User: The target is the bacterial imidazole glycerol phosphate synthase subunit HisH.

Target sequence: MITIVDYGTSNLGSMQNMLKKIGASSRLASTSGELRDADKIILPGVGSFDAGMKRLNESGMVPILTEKALVQKVPVLGVCLGMQLMTRGSEEGTLNGLGWLNAVAKRFDQRDDPDLKVPHMGWNEVFVRKDDVFASALPTSARFYFAHSYHVVCDSQDDVLLEARYGKAAITASIAAGNVIAAQFHPEKSHKFGMWFLKRFVERR

Starting nanobody, numbered sequentially along the chain: QLQLVESGGGLVQAGGSMRLSCAASRNFNGYLIGWHRQAPGKQRELVAKIFVDKADYADSVKGRFTISRDNTKNTVYLQMNSLKVEDTAVYYCAAYNYIREKTYWGQGTQVTVSS

In silico complex, binder last:
Amino acid sequence: MITIVDYGTSNLGSMQNMLKKIGASSRLASTSGELRDADKIILPGVGSFDAGMKRLNESGMVPILTEKALVQKVPVLGVCLGMQLMTRGSEEGTLNGLGWLNAVAKRFDQRDDPDLKVPHMGWNEVFVRKDDVFASALPTSARFYFAHSYHVVCDSQDDVLLEARYGKAAITASIAAGNVIAAQFHPEKSHKFGMWFLKRFVERR
Amino acid sequence: QLQLVESGGGLVQAGGSMRLSCAASRNFNGYLIGWHRQAPGKQRELVAKIFVDKADYADSVKGRFTISRDNTKNTVYLQMNSLKVEDTAVYYCAAYNYIREKTYWGQGTQVTVSS
Repeated sequence: MITIVDYGTSNLGSMQNMLKKIGASSRLASTSGELRDADKIILPGVGSFDAGMKRLNESGMVPILTEKALVQKVPVLGVCLGMQLMTRGSEEGTLNGLGWLNAVAKRFDQRDDPDLKVPHMGWNEVFVRKDDVFASALPTSARFYFAHSYHVVCDSQDDVLLEARYGKAAITASIAAGNVIAAQFHPEKSHKFGMWFLKRFVERR
Repeated sequence: QLQLVESGGGLVQAGGSMRLSCAASRNFNGYLIGWHRQAPGKQRELVAKIFVDKADYADSVKGRFTISRDNTKNTVYLQMNSLKVEDTAVYYCAAYNYIREKTYWGQGTQVTVSS
């Protein structure tokens, strides 16, 4: 059973539909009580960093989510905004992030690449950055759908699972740090490659 | 790298109060934050800890000390009331990262309780 955190985002139906297509059951949780028995969690999200953090803080779920992710070490997947909320914070906003990941979200640096389009929008290929079982069977030429104006920069490259090229730089497409997995792309909009990615998460013990 | 700086220590008479502060160089959400102390010739011991919004205390300080945090200032406090001579020690702030399984320590602040 996959528990999807519902703090007022709009992408929950697409996520549940794709989980169903790969044979996984899912439920929504919008209160701390509904998270008590969660043993595999997706933190989704779209929109601005501060709006997401405000909604998540006001939901009362942050203490139990943090206990689940960091102490109980249940598998957790952050998606798009959810990935950025897991960091210490973002240049997009002023609120502190969850702080689970040793990373920050930063603006794209257009000084060295003045023609760079922002947001990063559309399909882009990803490449494995570290030898991790999660990504060991990445499909040939795997592509995912991206839609974001800020990108996560990890303190250590050892946390970076997948990279994408955008402009002159490699950007973090996915993070793996112990039980915490994160993706800047939208698996729920990435067709067969998204299904592959979610299936790897569902099968994670 | 997370850095911690303690402040607020000094000399206080028994029965008095004192508040220690621990300022972190960046967001420490998700860290287990603790105050430890080390009296001369003794081992360092946990005094209080806080994880998210849950605090826990050593028996010797329960009811007298309160740990709290201000995440907007990346600061943790230790309010020490009804101080006793045996509370004399160097007090250290510590932060434990569950993902990296590593503890970061401050340099400590001296608390001296005189009778």

Every structure and binding outcome here comes from computation, not experiment.

What does F51R do? The binder's F51, in CDR2, rests against target T66 and V71.

Expert: Predicted affinity is far lower than for the starting design, which remains the incumbent, the best so far. The mutant has no reliable modelled pose. Arginine probably suits this largely nonpolar patch poorly, since burying a charge is costly.

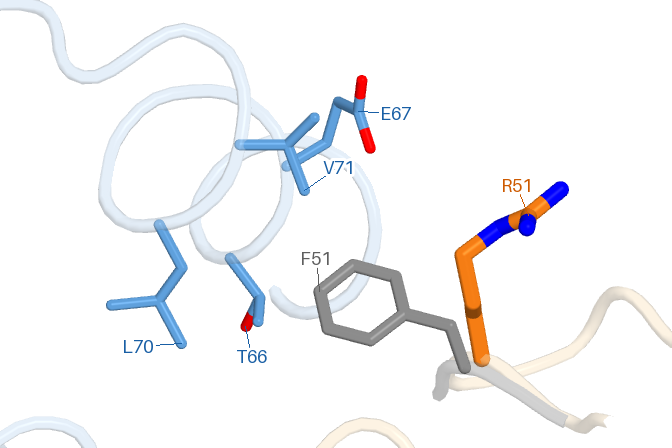
F51R is overlaid on the incumbent's pose near target T66 and V71, with the old side chain gray, the new one orange and target residues blue. Here and below, any dashes link polar atoms that lie close in one sampled model; some don't hold up in repeat predictions, and the text doesn't count them.

User: What about N27Q in CDR1? N27 lies against target R88 and N96 and hydrogen-bonds to the backbone of R88 and G97.

Expert: This replacement is predicted to destabilize the complex severely, leaving the pose uncertain. Glutamine keeps the amide, but its extra carbon may push that group out of register with the target's backbone.

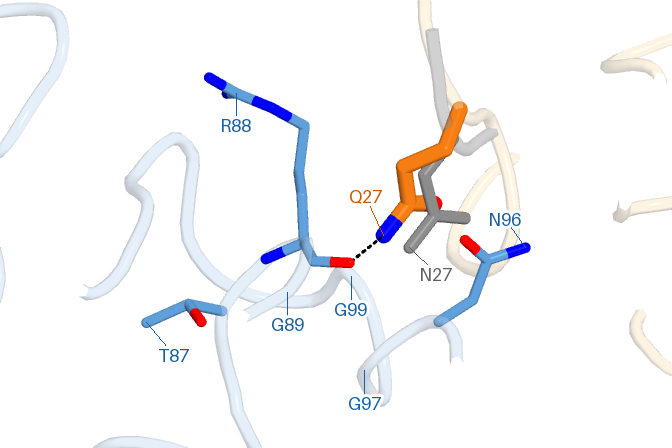
N27Q is shown with target R88, N96 and G97.

User: How does N29A/Y98Q fare? N29 in CDR1 hydrogen-bonds to target G97's backbone. Y98 in CDR3 contacts target L70 and V71, and its own backbone bonds to K73.

Expert: The pair is computed to be highly unfavorable, and no dependable pose emerges. Losing either the amide at 29 or the ring at 98 could be responsible.

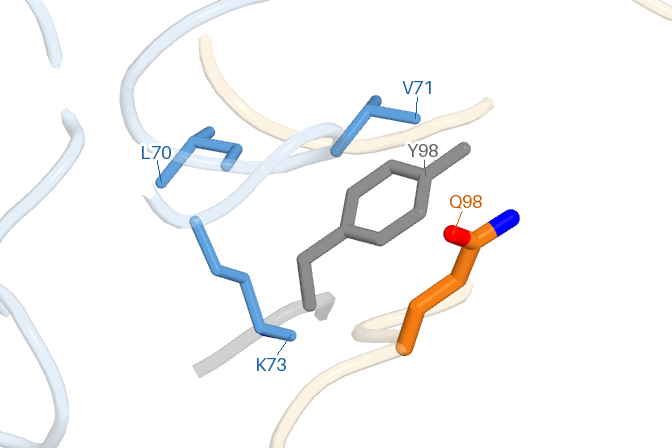
Y98Q is overlaid on the incumbent's pose beside target L70, V71 and K73.

User: And N29Y/G30L? Next to N29 and its bond to target G97, the binder's G30 just grazes target T66, L70 and L98.

Expert: It is predicted to be very harmful, and the binder cannot be placed with confidence. Two larger side chains may crowd CDR1, though losing the hydrogen bond or glycine's flexibility could also matter.

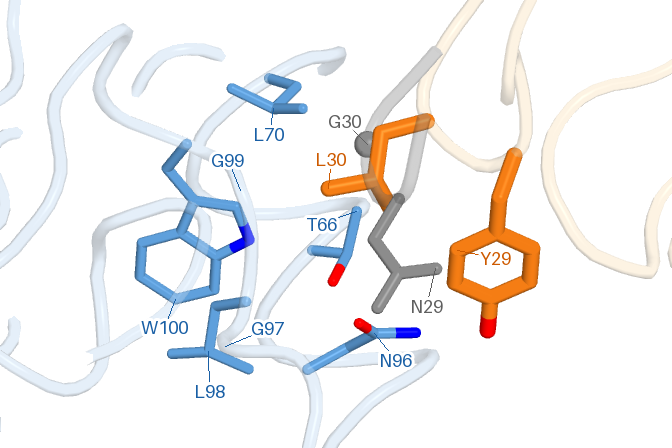
N29Y/G30L is shown with target T66, L70, G97 and L98.

User: N27L/R100T changes the asparagine bonded to target R88 and G97, plus a CDR3 arginine that touches target N102. What happens?

Expert: Predicted affinity is much lower, with no trustworthy pose. Leucine is close to asparagine in size but makes no side-chain hydrogen bonds. That is a plausible cause, although R100T may contribute.

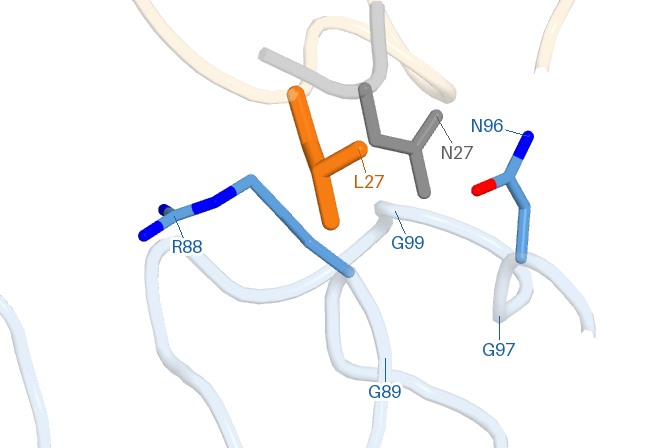
N27L appears beside target R88, N96 and G97.

User: What if F51K puts lysine where the ring meets target T66 and V71?

Expert: That is computed to be strongly unfavorable, and the pose is unresolved. As with arginine, a flexible, charged chain seems a poor substitute for a flat hydrophobic face.

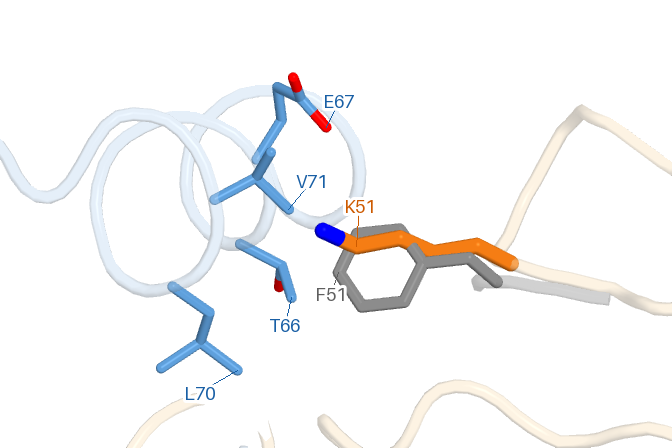
F51K is overlaid on the incumbent's pose near target T66, E67, L70 and V71.

User: D53 in CDR2 sits against target P63. What is the effect of D53Y?

Expert: The replacement is predicted to destabilize the complex greatly. No clear pose shows where tyrosine goes. Its bulk may be awkward, or the loop may depend on aspartate.

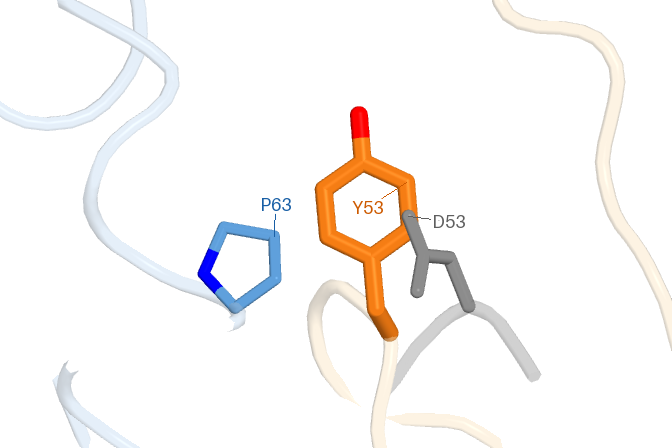
D53Y is shown next to target P63.

User: F51T/Y98K replaces the ring on target T66 and V71 and the ring on target L70 and V71. How does it compare?

Expert: Predicted affinity is lower than the incumbent's, and the placement is uncertain. Removing both rings likely uncovers the hydrophobic patch. The contacts do not explain why the loss is milder than with F51R or F51K.

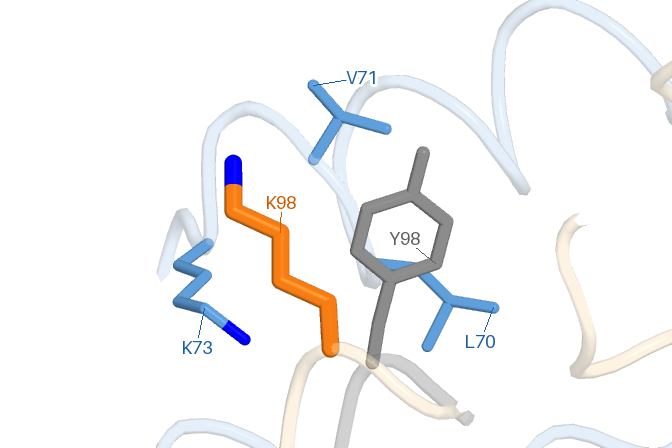
Y98K is overlaid on the incumbent's pose beside target L70, V71 and K73.

User: What about D53S, at the aspartate touching target P63?

Expert: It is predicted to be harmful, though less so than D53Y, and again lacks a reliable pose. Since a small residue also loses ground, bulk is unlikely to be the whole explanation. Aspartate may help shape the CDR2 turn.

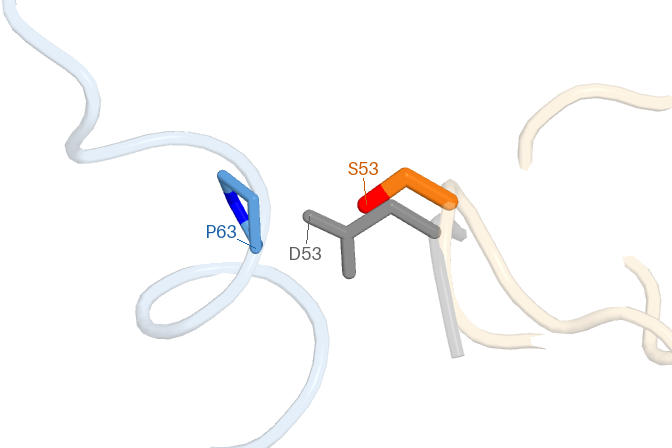
D53S is shown next to target P63.

User: Y98F removes the hydroxyl from the residue that contacts target L70 and V71 and bonds through its backbone to K73. What follows?

Expert: Predicted affinity is higher, and this mutant becomes the incumbent. F98 keeps both hydrophobic contacts, although the bond to K73 is absent from its model. A wholly nonpolar ring may fit better beside leucine and valine, with no hydroxyl to strip of water.

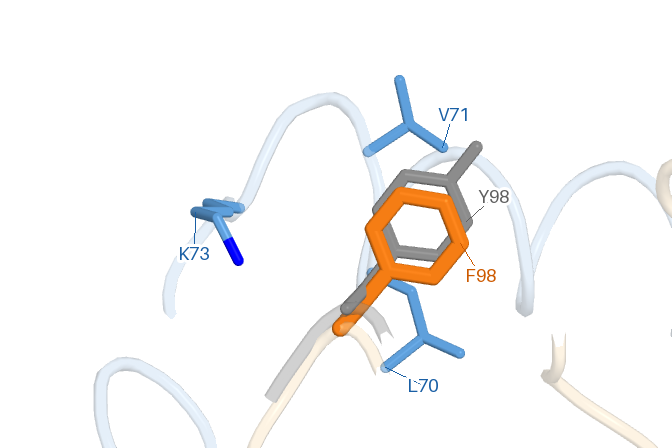
Y98F appears with target L70, V71 and K73.

User: On that background, what does N27Q/G30W do? N27 bonds to the target backbone at R88 and G97, while G30 brushes target T66, L70 and L98.

Expert: The combination is computed to be very unfavorable, with no settled pose. N27Q was damaging alone and could account for this, so tryptophan's own effect is unknown.

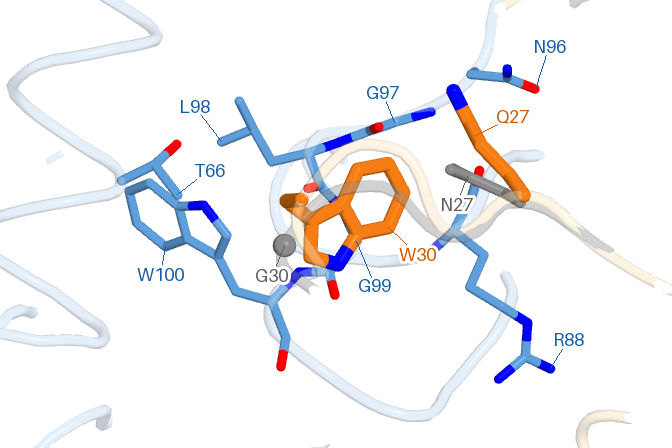
N27Q/G30W is overlaid on the incumbent's pose near target T66, R88, G97 and L98.

User: And F28I? This CDR1 phenylalanine has no consistent contact with the target.

Expert: It is predicted to be helpful, so the incumbent now carries F28I/Y98F. I28 makes no lasting target contact either, and the contacts therefore do not explain the gain. An indirect effect on the loop holding N27 and N29 is possible.

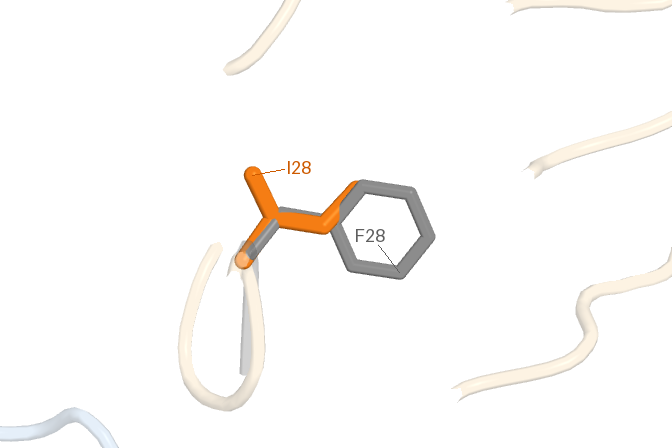
F28I is shown with no target residue near enough to draw.

User: Y31F takes the hydroxyl off a CDR1 tyrosine that only skims target N102. How does it fare?

Expert: Predicted affinity is far lower, and the pose becomes unreliable. So faint a contact does not explain the drop. The hydroxyl may support the binder's loop arrangement or suit a polar environment.

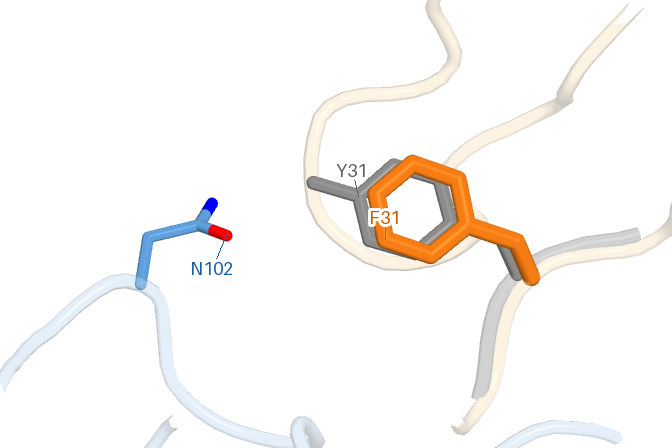
Y31F is shown beside target N102.

User: What about D56E/R100Y? D56 in CDR2 has no persistent target contact. In the incumbent, R100 touches target N102 and forms a salt bridge with D159.

Expert: The pair is predicted to stabilize the complex, and both replacements join the incumbent. E56 still has no regular target partner. Y100 nestles against target L101, N102, D159 and A177, hydrogen-bonding to D159 and the backbone of N102.

Nearby, binder F98 regains the backbone bond to target K73 and binder I99 gains contact with target W100, while binder N97 loses a hydrogen bond to target N102. Tyrosine's broader packing and hydrogen bonds plausibly outweigh the lost salt bridge, but a contribution from D56E cannot be excluded.

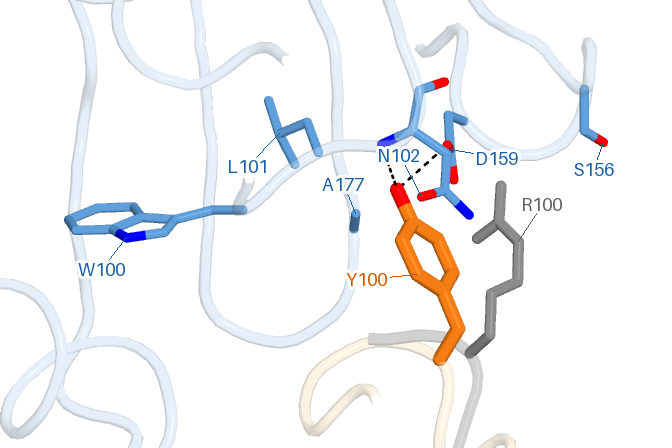
R100Y is shown among target W100, L101, N102, D159 and A177.

User: How does N27Y/F98V compare? N27 bonds to the backbone of target R88 and G97, and F98 lies on target L70 and V71.

Expert: It is predicted to be severely harmful, and no convincing pose remains. Tyrosine probably cannot reproduce asparagine's bonding geometry, and valine offers less reach than phenylalanine. Their effects cannot be separated here.

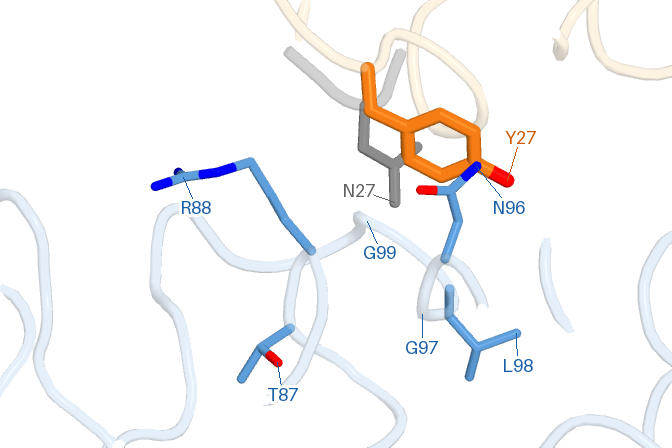
N27Y appears with target R88, N96 and G97.

User: And F51Y/Y100R? F51 meets target T66 and V71, while the binder's Y100 engages target L101, N102, D159 and A177.

Expert: This mutant is computed to be strongly unfavorable, with an uncertain pose. Restoring arginine presumably gives up tyrosine's network of contacts. A hydroxyl at 51 may add a penalty, but no mutant tests it alone.

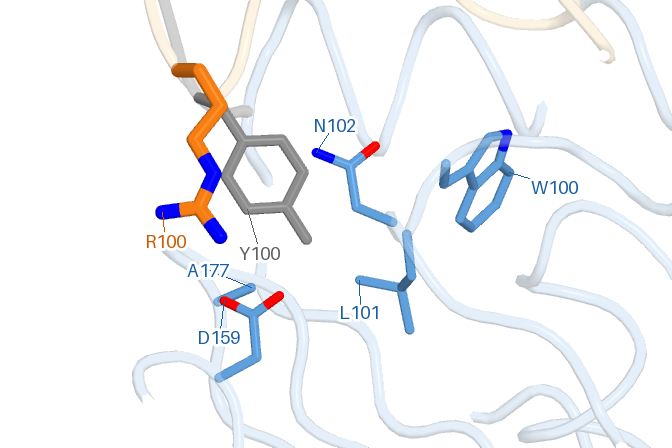
Y100R is overlaid on the incumbent's pose near target L101, N102, D159 and A177.

User: Which design is best overall, and what does this target want from a binder?

Expert: The best carries F28I/D56E/Y98F/R100Y. Its predicted affinity is far higher than the starting design's, and its interface is modelled with confidence.

Final sequence: QLQLVESGGGLVQAGGSMRLSCAASRNINGYLIGWHRQAPGKQRELVAKIFVDKAEYADSVKGRFTISRDNTKNTVYLQMNSLKVEDTAVYYCAAYNFIYEKTYWGQGTQVTVSS

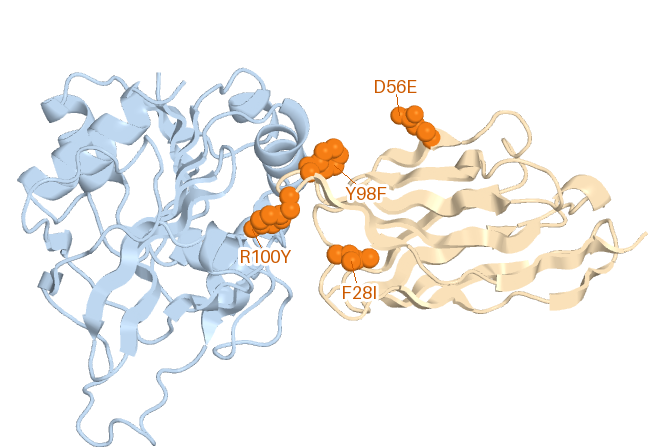
The whole final complex shows the target in pale blue and the binder in pale orange, with side chains that differ from the start as orange spheres.

The predictions favor hydrophobic cover for the target's helical patch at P63, T66, L70 and V71, supplied by binder F51, V52, F98 and I99. Phenylalanine is the best residue tried at both 51 and 98. At binder position 100, they favor a tyrosine that both packs and hydrogen-bonds around target N102 and D159, though it is seen only alongside E56.

The target's loop at R88, N96 and G97 appears to want short polar partners. Binder N27 and N29 bond to its backbone, while framework N71 and N74 bond to target N96. Binder R26 adds a salt bridge to target D155, despite lying near the like charge of target R88.

The predictions argue against positive charge at 51, a longer side chain at 27, and combinations that remove the amide at 29 or the ring at 98. They also favor I28, Y31 and D53 in the binder, so a residue with little direct target contact should not be assumed free to change.